Interviewer: The target is thioredoxin from a Betaproteobacteria bacterium: MLIRCPHCKIKNRIPEDRLDEALQCGRCHQTIFEGAVVDLSESEWADIANHSNRLMVIDFWAEWCGPCKTMAPQFEIVASQLPAIRFAKINTDLAPNLSSTLAIRSIPTLLLWKNGRELDRRAGAMPASALRAWLERHGSDRS

The starting minibinder is: MSKLDIAFEKFLKDLEKKGISKKIIEKFKKAYEEYKKTGDKYYFIRQMAKIFDEMGEKDEEQLQIFLESKEFMEFMEELMKAN

Here is the predicted structure of the unmutated complex.
Amino acid sequence: MLIRCPHCKIKNRIPEDRLDEALQCGRCHQTIFEGAVVDLSESEWADIANHSNRLMVIDFWAEWCGPCKTMAPQFEIVASQLPAIRFAKINTDLAPNLSSTLAIRSIPTLLLWKNGRELDRRAGAMPASALRAWLERHGSDRS
Amino acid sequence: MSKLDIAFEKFLKDLEKKGISKKIIEKFKKAYEEYKKTGDKYYFIRQMAKIFDEMGEKDEEQLQIFLESKEFMEFMEELMKAN
């Protein structure tokens, strides 16, 4: 699959069976999924959902959504603090089929995903402290 | 001056207007100057996160107001567009 580096924006080809490894960008050598927020397309999400077992939180957003824009910088802050959790964002205007399939009825919505299934979700903007607490509660579950 | 520089200055002025100490403001300035030298955006974000933690230890409710501010949002939008 092709994943855009959150640091330098170059696309990286990643084999599906290596999605769960510690991946570095081929150009800038920075980690792709650790400490940063990866912008995913609908098809890239489908590949991750089918082939990755890593804990991931996804911010569903859109350009017209004021509360989404207020939360976005806080999502970046928390990503930098919790590098063991993968952070992604999906623009719902560019992913209409996915929004319908996952029943995203309002934005922002934060979706927590692991092992091909949804673990939890939170509708509405969430302050950084609450987001961090929510994620740490799930990240400590080593089932 | 770049759009990012202008947005950063507006963010700092908002902190000053809201009574944030000079010491905290200088920490933001130092971190931003390091970012300008290195281009390391996510290191800068981590440095900001540490400064926000320090502010929140004194007044968590006030910190949340800054994190939701238009000035911080606009600065972060410009930061994420850079490079």

Designer: Every structure and outcome here comes from computation, with nothing measured in an assay.

Interviewer: Is weaker binding predicted with lysine in place of the binder's Ile45, alanine in place of Gln64 and glutamine in place of Met73?

Designer: Yes, far weaker binding is predicted. The original residues touch target Ile77, Gln74, Pro127, Lys69 and Thr70, but the mutant has no reliable bound arrangement, so no single mutation can be blamed.

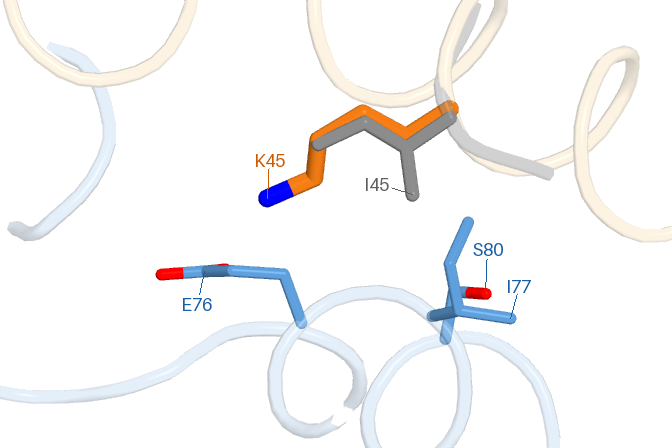
Lysine in place of Ile45, overlaid on the earlier pose near target Glu76, Ile77 and Ser80, with the old side chain gray, the new orange and the target's residues blue. These views use one predicted model apiece and draw its polar contacts as dashes; the text counts only contacts that most of the models share.

Interviewer: Is valine in place of Met73 an upgrade?

Designer: Yes, a large predicted upgrade, and it carries forward. Methionine rests against target Lys69 and Thr70, whereas valine only grazes them and Pro73. A compact side chain may let the surrounding surfaces fit better.

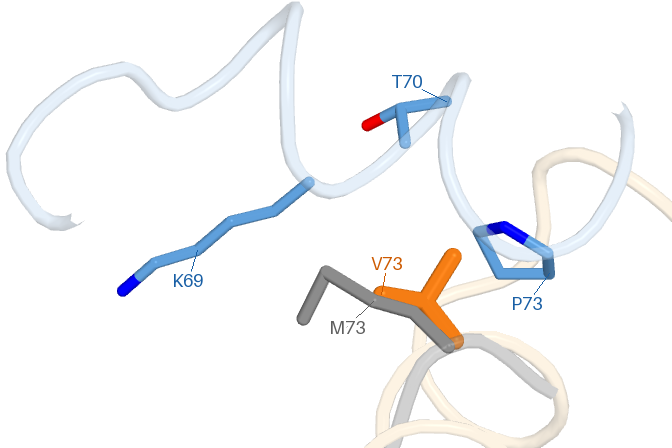
Valine in place of Met73, near target Lys69, Thr70 and Pro73.

Interviewer: Which direction does predicted affinity move with tyrosine in place of Val73?

Designer: Sharply downward, in the prediction. Valine's light touch on the target helix gives way to an uncertain binding position, which suggests there is too little room for an aromatic ring.

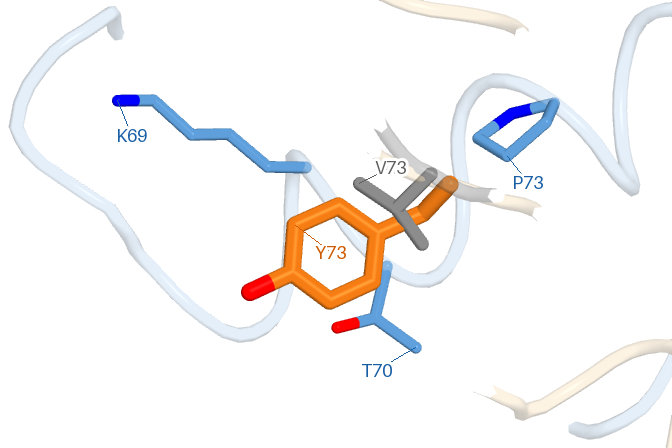
Tyrosine in place of Val73, near target Lys69, Thr70 and Pro73.

Interviewer: Is binding expected to weaken with aspartate in place of Gln64, methionine in place of Glu68 and phenylalanine in place of Met76?

Designer: No, better binding is expected, making this the best design so far. Position 64 trades a hydrogen bond to target Gln74 for one to Ser129, and meets Pro127. Met68 keeps target Thr70 and adds nonpolar Met126 and Pro127, while Phe76 covers target Glu76 as well as Pro73. Broader hydrophobic packing plausibly helps, though the credit cannot be divided.

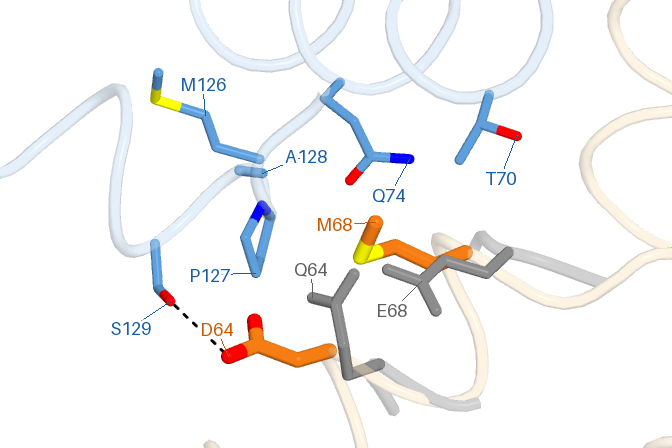
Methionine in place of Glu68 and aspartate in place of Gln64, near target Thr70, Met126, Pro127 and Ser129.

Interviewer: Is it an upgrade to put arginine in place of Tyr42, aspartate in place of Ala49 and isoleucine in place of Leu67?

Designer: No, a large predicted downgrade. Previously, Tyr42 lies against target Pro6, His7, Ala36 and Glu76, and both Ala49 and Leu67 border target Ile77. The mutant cannot be placed with confidence, leaving the cause unresolved.

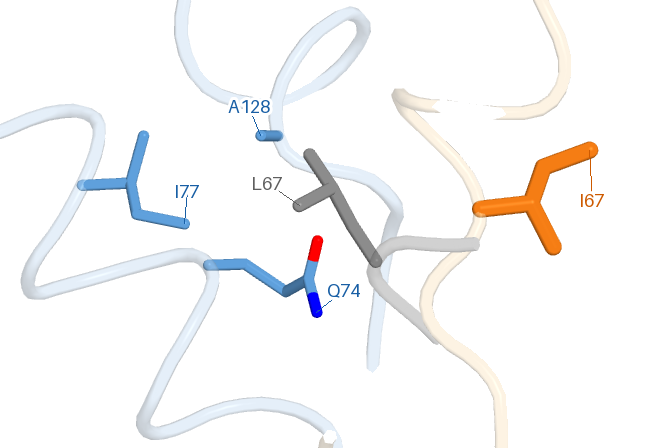
Isoleucine in place of Leu67, overlaid on the earlier pose near target Gln74, Ile77 and Ala128.

Interviewer: Where does computed affinity go with leucine in place of Tyr42 and glutamate in place of Val73?

Designer: Downward, as modelled. Leucine retains target His7 and Ala36 but loses Pro6 and the hydrogen bond to Glu76. Glu73 adds a hydrogen bond to target Thr70, which does not rescue the pair.

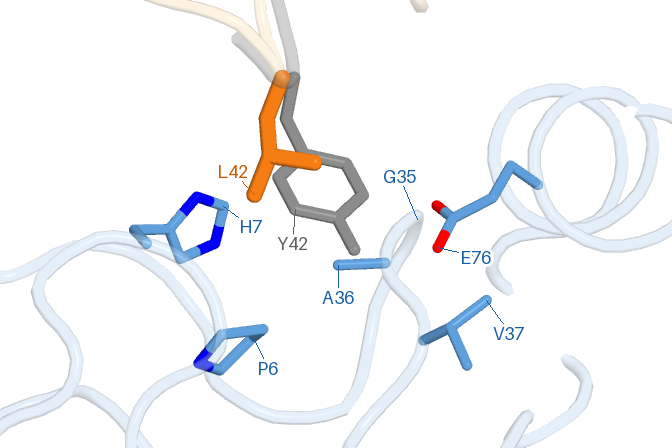
Leucine in place of Tyr42, near target Pro6, His7, Ala36 and Glu76.

Interviewer: Is weaker binding expected with glutamate in place of both Ala49 and Asp64?

Designer: Yes, much weaker binding is expected. Glu49 hydrogen-bonds to target Gln81, but binder Asp53 loses that partner. Glu64 still bonds to target Ser129, but binder Glu60 loses contact there. The longer acids may crowd or repel their acidic neighbours.

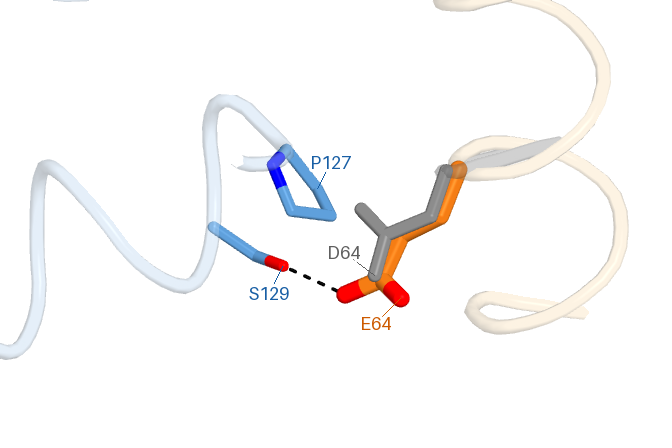
Glutamate in place of Asp64, near target Pro127 and Ser129.

Interviewer: Do glutamate in place of Asp40, methionine in place of Ile45 and leucine in place of Met68 make an upgrade?

Designer: No, a steep computed downgrade. Positions 40 and 45 contribute little contact either way. Leu68 keeps target Pro127 and gains Gln74 but loses Thr70 and Met126, so methionine's reach may matter, although this mutant does not isolate it.

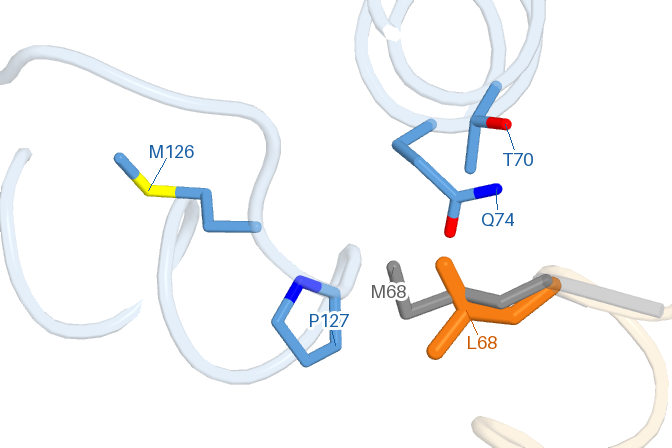
Leucine in place of Met68, near target Thr70, Gln74, Met126 and Pro127.

Interviewer: Which way does modelled affinity move with alanine in place of Asp53 and methionine in place of both Asp64 and Leu67?

Designer: Predicted affinity stays about level, so these are not kept. The aspartates' hydrogen bonds to target Gln81 and Ser129 disappear, while Met67 reaches target Ala128. Gains and losses may cancel.

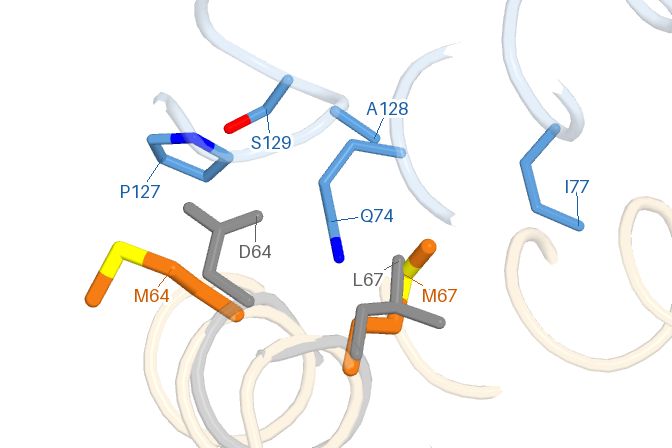
Methionine in place of Leu67 and Asp64, near target Ile77, Pro127, Ala128 and Ser129.

Interviewer: Is the mutant with asparagine in place of Val73 expected to bind less well?

Designer: Yes, weaker binding is predicted. In the best design so far, valine nestles against target Lys69 and Thr70. Asparagine exchanges that packing for a hydrogen bond to Thr70, which may not repay the cost of shedding water.

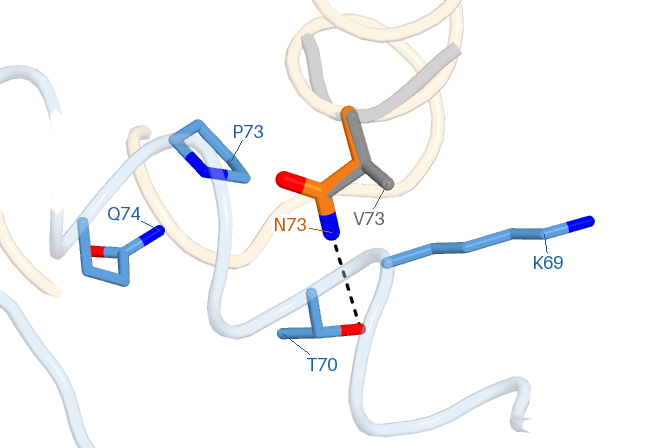
Asparagine in place of Val73, near target Lys69 and Thr70.

Interviewer: Is serine in place of Asp53 an upgrade?

Designer: No, more of a predicted sidegrade, so aspartate stays. The hydrogen bond to target Gln81 goes, while binder Glu60 gains a salt bridge to target Arg132. That hydrogen bond appears replaceable.

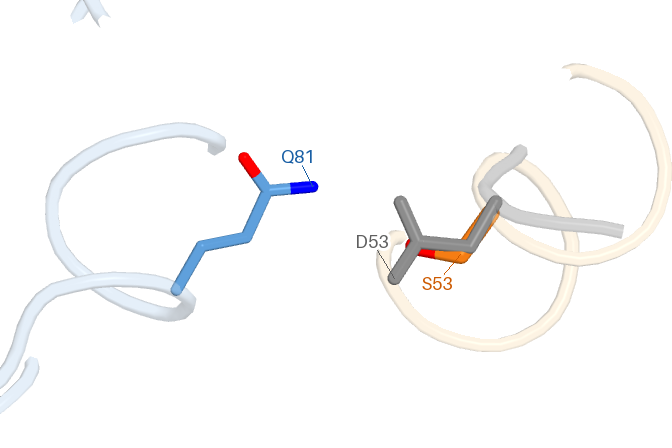
Serine in place of Asp53, near target Gln81.

Interviewer: Where does predicted affinity head with asparagine in place of Asp53 and isoleucine in place of Phe76?

Designer: Far downward, as computed. Asn53 only brushes target Gln81, and Ile76 keeps target Pro73 but loses Glu76. Binder Met68 also slips off target Thr70 and Met126. Since position 53 tolerates serine, losing the ring is the likelier cause, though unproven.

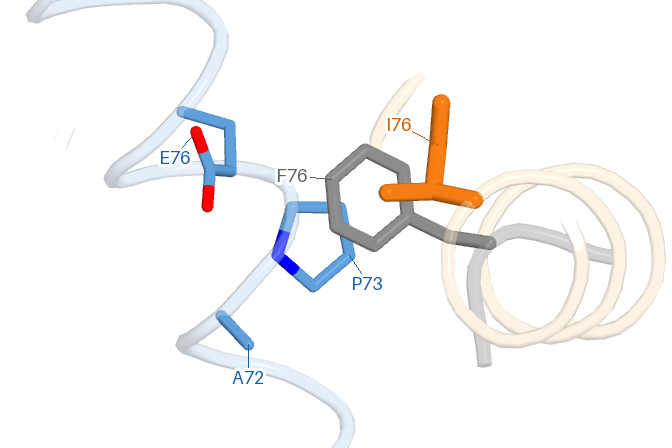
Isoleucine in place of Phe76, near target Ala72, Pro73 and Glu76.

Interviewer: Is binding expected to weaken with tyrosine in place of Phe52?

Designer: Yes, it is predicted to weaken. The ring shifts from target Ile77 to Ala128, and binder Leu67 and Phe72 also lose Ile77. The added hydroxyl may unsettle this hydrophobic cluster.

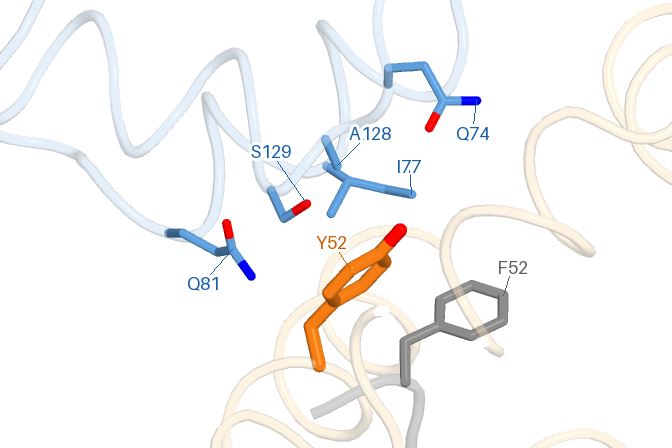
Tyrosine in place of Phe52, near target Ile77 and Ala128.

Interviewer: Are glutamine in place of Glu60 and methionine in place of Leu67 an upgrade?

Designer: Yes, a predicted upgrade, and both carry forward. Gln60 keeps contact with target Ser129. Met67 preserves the backbone hydrogen bond to target Gln74 and the packing against Ile77, then adds Ala128. Binder Ile45 and Ala49 also settle onto Ile77. Fuller hydrophobic burial could explain it, but so could removing a charge.

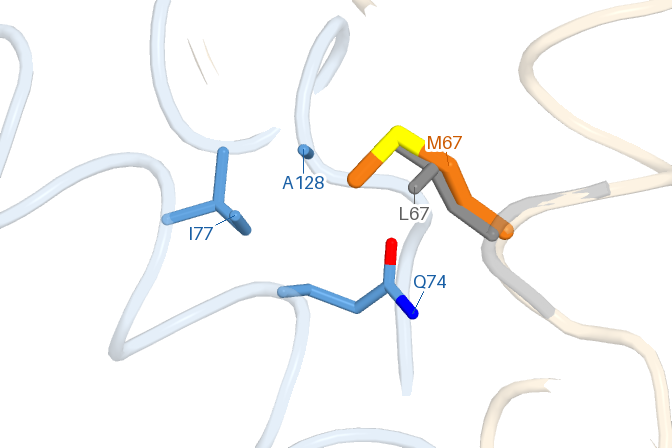
Methionine in place of Leu67, near target Gln74, Ile77 and Ala128.

Interviewer: Which direction does computed affinity move with asparagine in place of Met68?

Designer: Downward, in the prediction. Asparagine retains target Thr70 but loses Met126 and Pro127. It seems too short and polar to span the gap between helix and loop.

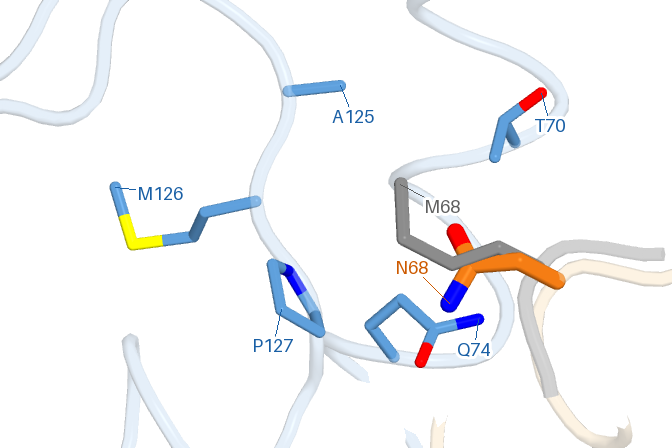
Asparagine in place of Met68, near target Thr70, Met126 and Pro127.

Interviewer: Is weaker binding predicted with methionine in place of Phe44 and histidine in place of Phe76?

Designer: No, comparable binding is predicted, and neither is kept. Position 44 has no consistent target contact either way. His76 holds target Pro73 and swaps Glu76 for Ala72, suggesting that another flat ring can serve.

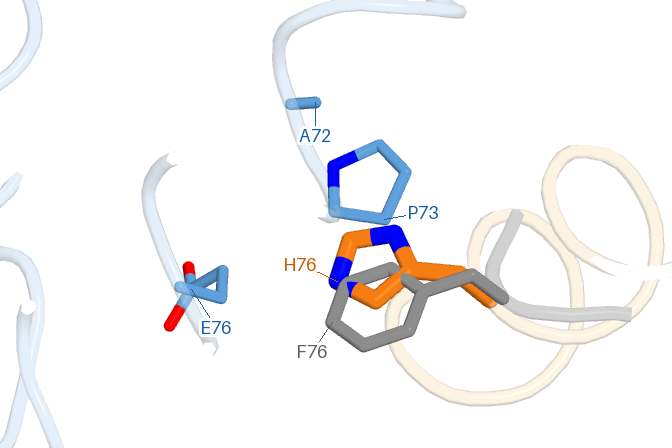
Histidine in place of Phe76, near target Ala72, Pro73 and Glu76.

Interviewer: Is it an upgrade to put phenylalanine in place of both Tyr42 and Met80, with serine in place of Asp64?

Designer: No, a large modelled downgrade. Phe42 keeps only target His7 and lacks the hydroxyl that bonds to Glu76. Ser64 hydrogen-bonds to target Ala128 and Ser129 but loses Pro127, while position 80 still just skims target Glu76. The losses at either 42 or 64 could contribute.

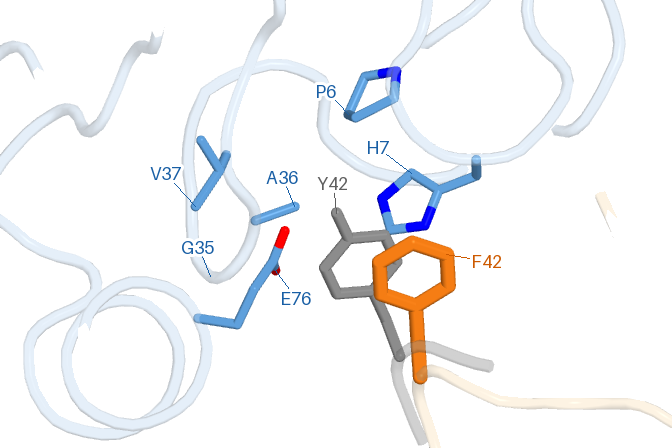
Phenylalanine in place of Tyr42, near target Pro6, His7, Ala36 and Glu76.

Interviewer: Where does modelled affinity go with alanine in place of Leu63?

Designer: Essentially nowhere, in the prediction, so leucine stays. Neither side chain holds a lasting contact with the target, which probably explains the tolerance.

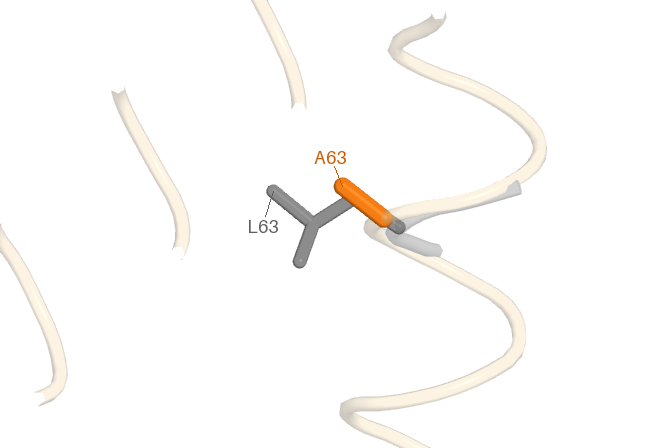
Alanine in place of Leu63, with no target residue close enough to draw.

Interviewer: Is binding predicted to weaken with methionine in place of the binder's Glu77?

Designer: No, similar binding is expected, and glutamate stays. Methionine still lies against target Lys69 but forfeits the salt bridge. It also removes a negative charge near target Glu63, and that relief may offset the loss.

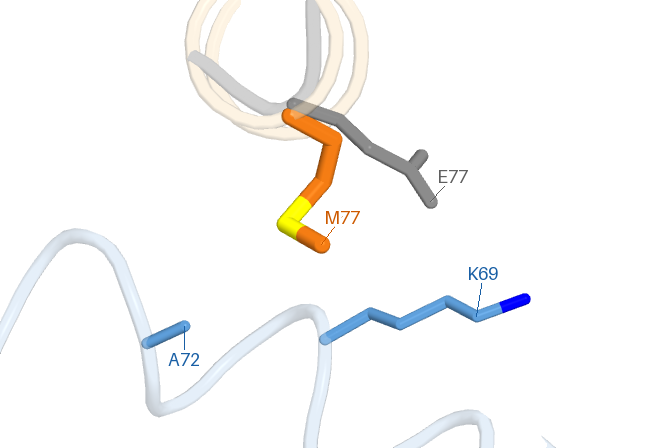
Methionine in place of Glu77, near target Lys69 and Ala72.

Interviewer: Which design comes out best overall?

Designer: This one: MSKLDIAFEKFLKDLEKKGISKKIIEKFKKAYEEYKKTGDKYYFIRQMAKIFDEMGEKDQEQLDIFMMSKEFVEFFEELMKAN

Its new residues are Gln60, Asp64, Met67, Met68, Val73 and Phe76. It has a confidently modelled interface and is predicted to bind far better than the starting design.

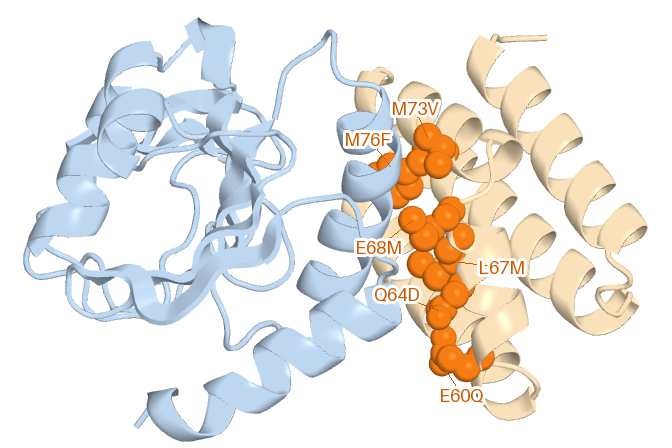
The final complex, with the target pale blue, the binder pale orange and side chains that differ from the start as orange spheres.

Interviewer: What does this target want from a binder?

Designer: The predictions favor hydrophobic cover along the target helix from Lys69 to Ile77, extending onto Met126, Pro127 and Ala128. Single mutations give the clearest guidance: a small nonpolar valine at binder position 73, a long methionine at 68, and phenylalanine at 52 against target Ile77.

Combined mutations give more tentative support to tyrosine at binder position 42, bonding to target Glu76, and a flat ring at 76 over target Pro73. They likewise favor methionine at 67, with aspartate at 64 and glutamine at 60 beside target Ser129. Binder positions 44, 53, 63 and 77 look more forgiving.

The predictions disfavor bulk or polarity at 73, shorter side chains at 68, a hydroxyl at 52, and possibly charges at 45 and 49. Giving up nonpolar packing for an extra hydrogen bond looks like a poor trade on this surface.